Mutating a minibinder against phosphopantetheine adenylyltransferase

The target is phosphopantetheine adenylyltransferase from Mycoplasma capricolum subsp. capricolum.

Target sequence: MKIAIYPGSFNPFHKGHLNILKKAILLFDKVYVVVSKNVNKSLDPDLQSRVENIKNLIKDFSNVEIIINENKLTTTIAKELNACFIIRGLRSQADFEYEIKYYDGFKSLDPNIEVVYFISDYDKRSLSSTILREIEFYKK

Starting binder, the initial reference: SLTEEERQMLILKGFIDRMPQDDPGLAKIAMKGFKEYEKRFNAAKSRSAQRKVVDELKEFLRSF

All structures and mutational effects described here are computational predictions of the interface, not measurements.

What does L61Y do in the binder's third helix?

Result: Predicted binding is reduced. Tyrosine meets target L109 just as leucine does, while binder R18 loses a hydrogen bond to the backbone of target Y98. The larger ring may shift how the binder sits.

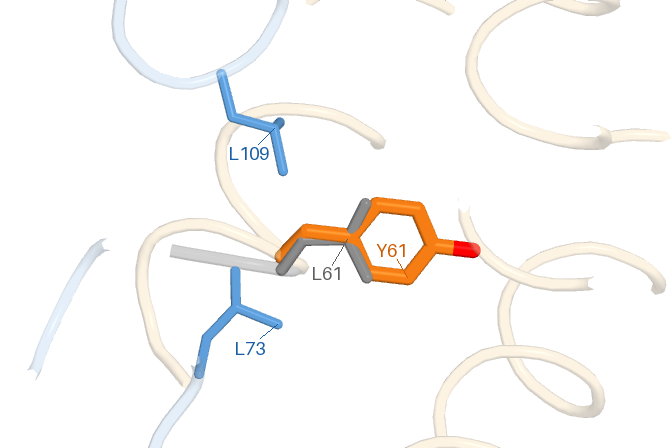
L61Y near target L73 and L109, with the old side chain gray, the new one orange and target residues blue. Only one of the repeated predictions is pictured each time, with dashes for its possible hydrogen bonds; the text follows the consensus of the predictions, so the two can differ.

How does F15L, in the first helix, fare?

Result: Computed binding goes down sharply. Phenylalanine lies against target L73, Y102, G105, F106 and L109. Leucine no longer reaches L73 and probably fills this largely hydrophobic patch less completely.

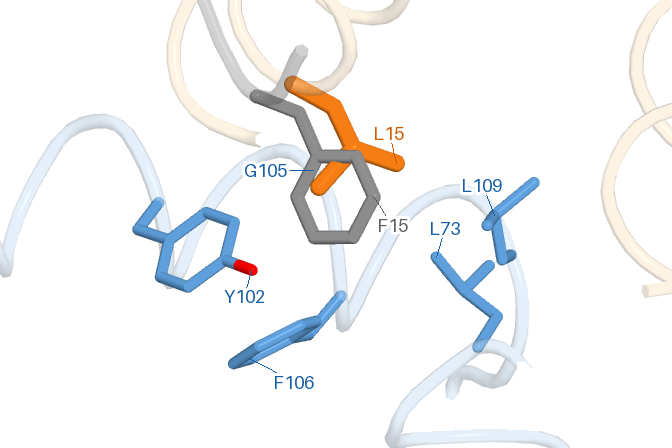
F15L with target L73, Y102, G105, F106 and L109.

What follows from L26Y in the second helix?

Result: The mutation is expected to hurt. Leucine rests along target N71, K72 and L73. Tyrosine keeps only N71, adding a hydrogen bond to its backbone that apparently cannot repay the lost packing.

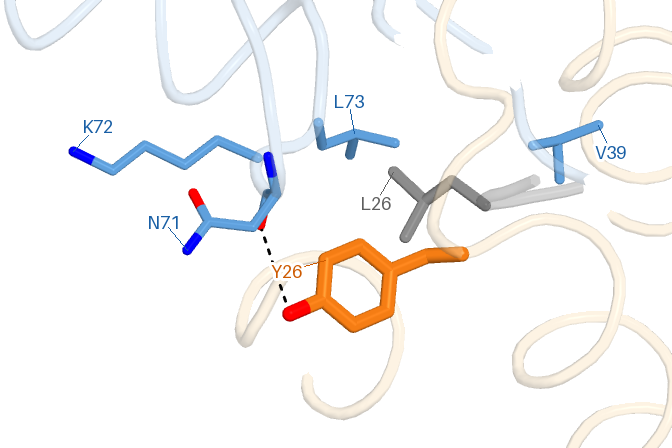
L26Y with target V39, N71, K72 and L73.

What about F64M at the binder's C-terminus?

Result: Predicted binding is essentially unchanged, and the reference stays. Phenylalanine's contact with target L73 and backbone hydrogen bond to T76 give way to a bond between the backbones of binder M64 and target L73. Binder L12 also leaves target L109. The gain and losses may roughly cancel.

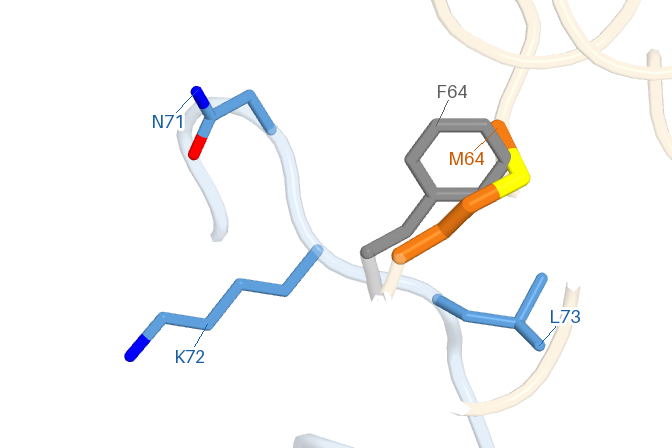
F64M with target N71, K72 and L73.

What happens with D23N, in the loop after the first helix?

Result: The modelled interface improves, and this mutant becomes the reference. Aspartate hydrogen-bonds to target T74, whereas asparagine bonds to the backbone of target K72. An amide can donate a hydrogen bond to a backbone carbonyl and a carboxylate cannot, which may explain the preference.

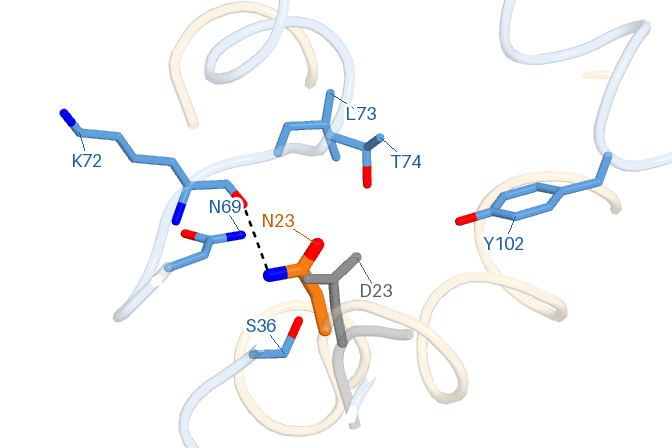
D23N with target S36, N69, K72, L73, T74 and Y102.

With D23N in place, what does L61S do?

Result: It is predicted to be strongly deleterious. Serine still touches target L109, but binder R62 stops packing there, and binder Q21 loses its hydrogen bond to target R88. A small polar residue probably offers too little nonpolar surface to seat the helix.

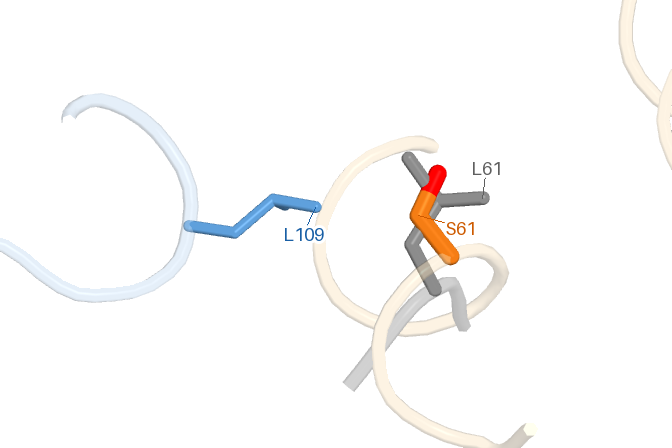
L61S beside target L109.

How does the interface respond to Q21R in the first helix?

Result: Computed binding goes up, so Q21R joins D23N in the reference. Glutamine's hydrogen bonds to target R88 and Y98 are replaced by a salt bridge to D95 and a bond from the binder backbone to target S9, while packing against Y98 persists. Pairing with D95 seems to outweigh the nearby positive charge of target R91.

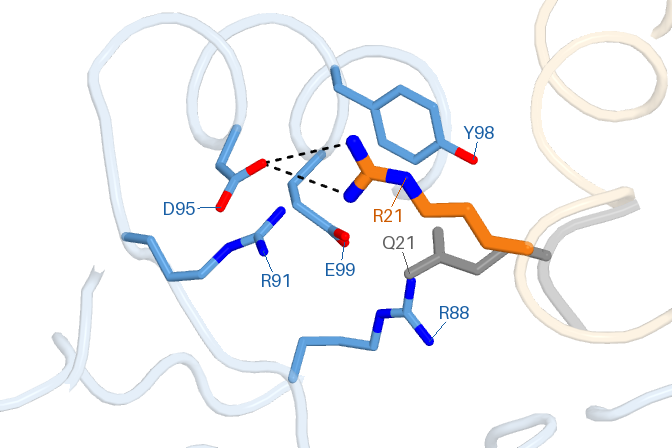
Q21R with target R88, R91, D95, Y98 and E99.

What if L61E puts a charge in the third helix?

Result: The modelled interface deteriorates greatly. Glutamate retains the contact with target L109, but binder M19 and F64 both part from target L73. Holding a carboxylate against a hydrophobic side chain is likely to be costly.

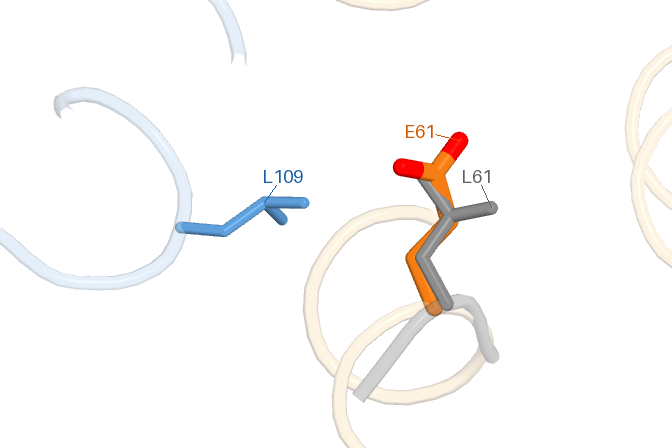
L61E beside target L109.

What is the effect of M31R in the second helix?

Result: It is predicted to be about neutral and is not carried forward. Neither methionine nor arginine makes a lasting contact with the target.

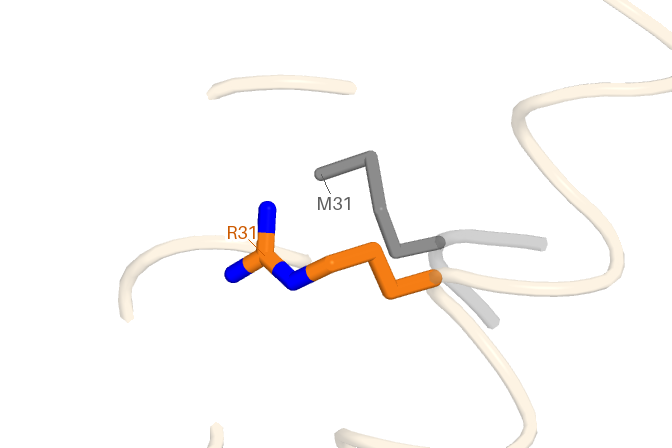
M31R, with no target residue close enough to draw.

What does F15W bring to the first helix?

Result: Predicted binding is greatly reduced. Tryptophan touches the same target residues as phenylalanine, yet packing is lost between binder M19 and target L73, and between binder R62 and target L109. Since the smaller leucine also does poorly, this site appears closely matched to phenylalanine's size and shape.

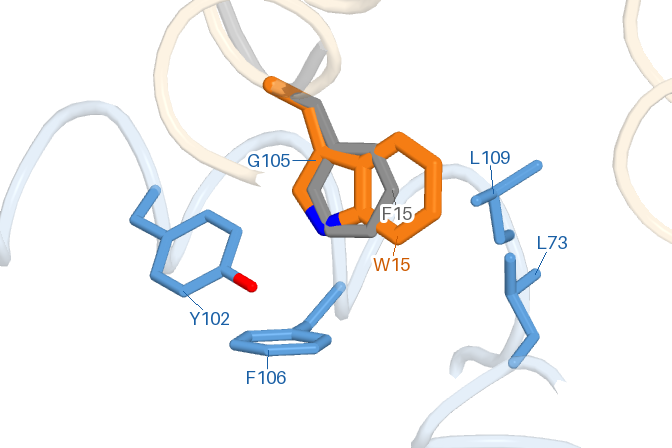
F15W with target L73, Y102, G105, F106 and L109.

How does P24Y fare at the start of the second helix?

Result: Computed binding goes down. Proline only grazes target S9 and N38, and tyrosine just N38, so the contacts explain little. Proline's rigidity may help shape the turn into the helix.

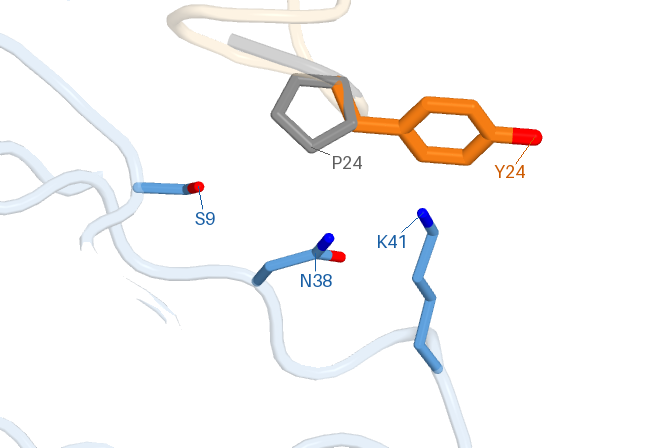
P24Y with target S9, N38 and K41.

What comes of M19W in the first helix?

Result: This mutation is expected to hurt. Tryptophan preserves methionine's contact with target L73, but binder L12 loses target L109 and binder R21 loses its salt bridge to target D95. The bulky ring may nudge the helix out of position.

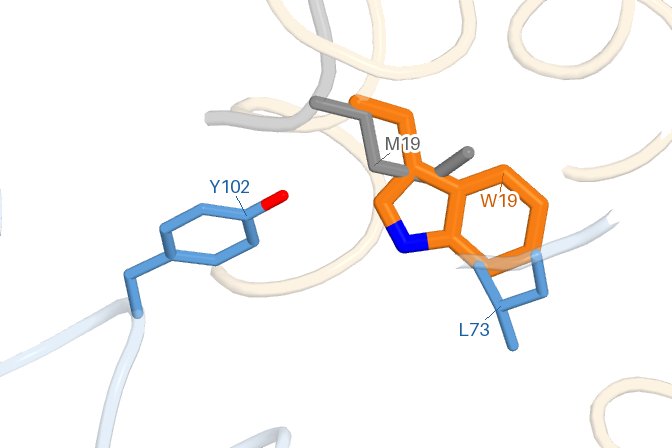
M19W with target L73 and Y102.

What does L26W do in the second helix?

Result: The modelled interface deteriorates markedly. Like tyrosine, tryptophan touches target N71 and bonds to its backbone but gives up K72 and L73. Binder M19 and F64 also lose target L73, and F64 its bond to target T76, although binder P24 settles against target N38. Large rings seem to fit here less well than leucine.

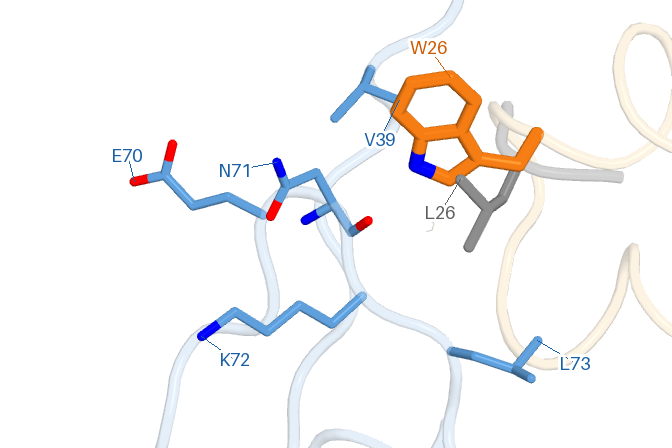
L26W with target V39, E70, N71, K72 and L73.

What happens with M19Y in the first helix?

Result: Computed binding goes down steeply. Tyrosine keeps target L73, reaches Y102, and adds hydrogen bonds to T74 and the backbones of K72 and T74. Binder N23 also gains contact with target S36. These richer contacts do not explain the outcome, though an aromatic ring may be harder to accommodate than flexible methionine.

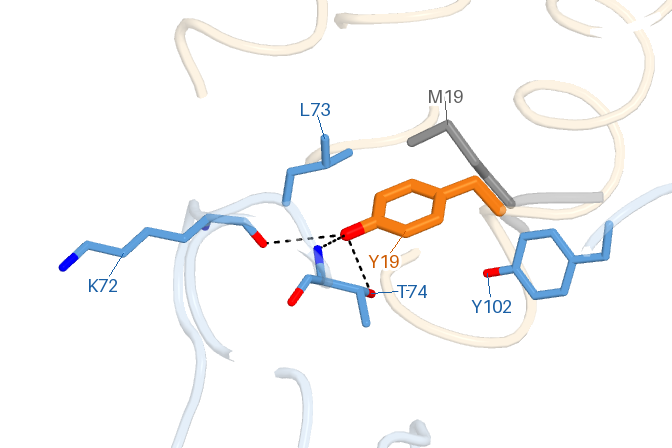
M19Y with target K72, L73, T74 and Y102.

How does R18H, also in the first helix, affect the interface?

Result: It is predicted to be highly deleterious. Histidine still lies against target Y98, K101 and Y102, and its backbone still bonds to Y98, but arginine's side-chain hydrogen bond to the Y98 backbone is gone. The shorter side chain may follow this stretch of target helix less well.

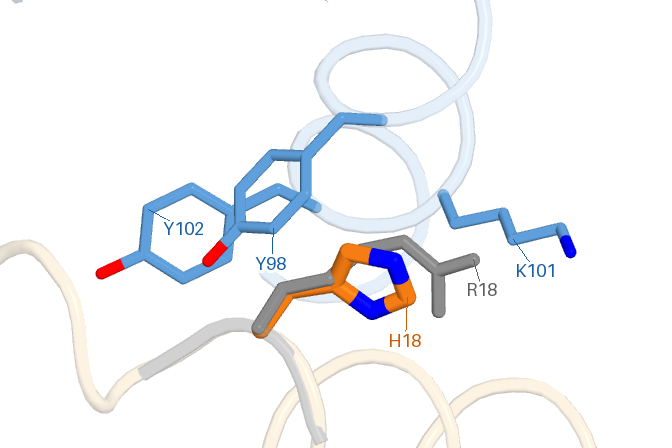
R18H with target Y98, K101 and Y102.

What does F64Q do at the C-terminus?

Result: Predicted binding is improved, and the mutant becomes the reference. Glutamine gives up phenylalanine's contacts with target L73 and T76 and merely brushes N71 and K72. Binder L61 now reaches target L73, and binder D22 meets target G8, while binder M19, L26 and R62 lose packing against target L73, K72 and L109, respectively. The benefit may come from the binder resettling once the ring is gone.

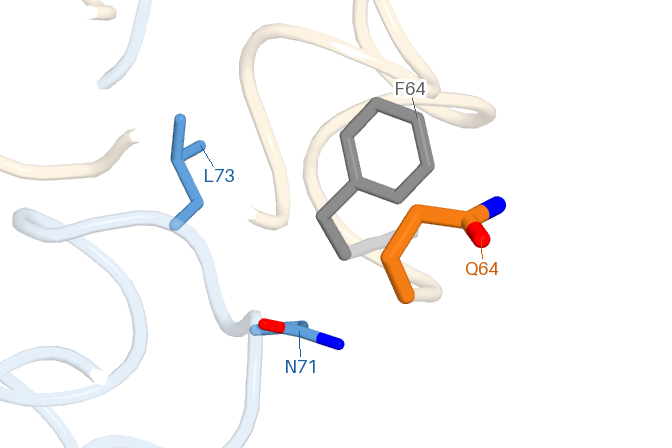
F64Q with target N71 and L73.

The best design overall is D23N/Q21R/F64Q, with predicted binding greatly improved over the start: SLTEEERQMLILKGFIDRMPRDNPGLAKIAMKGFKEYEKRFNAAKSRSAQRKVVDELKEFLRSQ

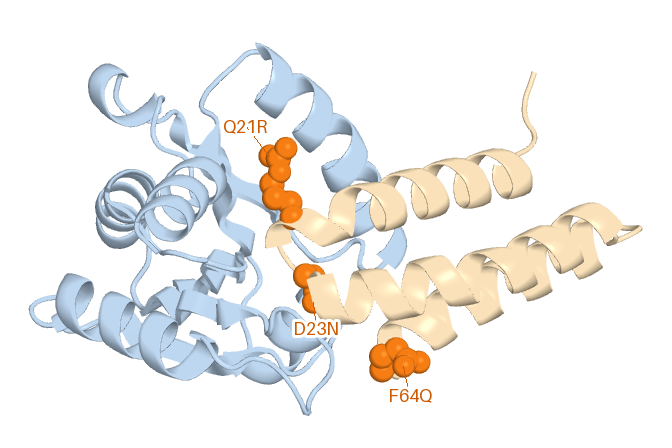
The final complex, with the target pale blue, the binder pale orange and the D23N/Q21R/F64Q side chains as orange spheres.

What does this target want from a binder?

The predictions favor closely fitting hydrophobic side chains: binder F15 on the target patch of L73, Y102, G105, F106 and L109, binder L61 against target L73 and L109, and binder L26 along target N71 and L73. Methionine is preferred to the aromatics tried at binder position 19, even though its contact with target L73 does not survive in the final model.

Around this core, they favor arginine at binder position 18 along target Y98, K101 and Y102, arginine at 21 to pair with target D95, asparagine at 23 to bond with target N69 and the K72 backbone, and glutamine at the C-terminus. Binder D22 pairs with target R88 and binder Q8 bonds to target S108 in both the starting and final models, but no mutant tests either.

The predictions disfavor leucine or tryptophan at binder position 15, histidine at 18, tyrosine or tryptophan at 19 and 26, tyrosine in place of P24, and serine, glutamate or tyrosine at 61. At positions 19 and 26, a good fit appears to count for more than extra hydrogen bonds.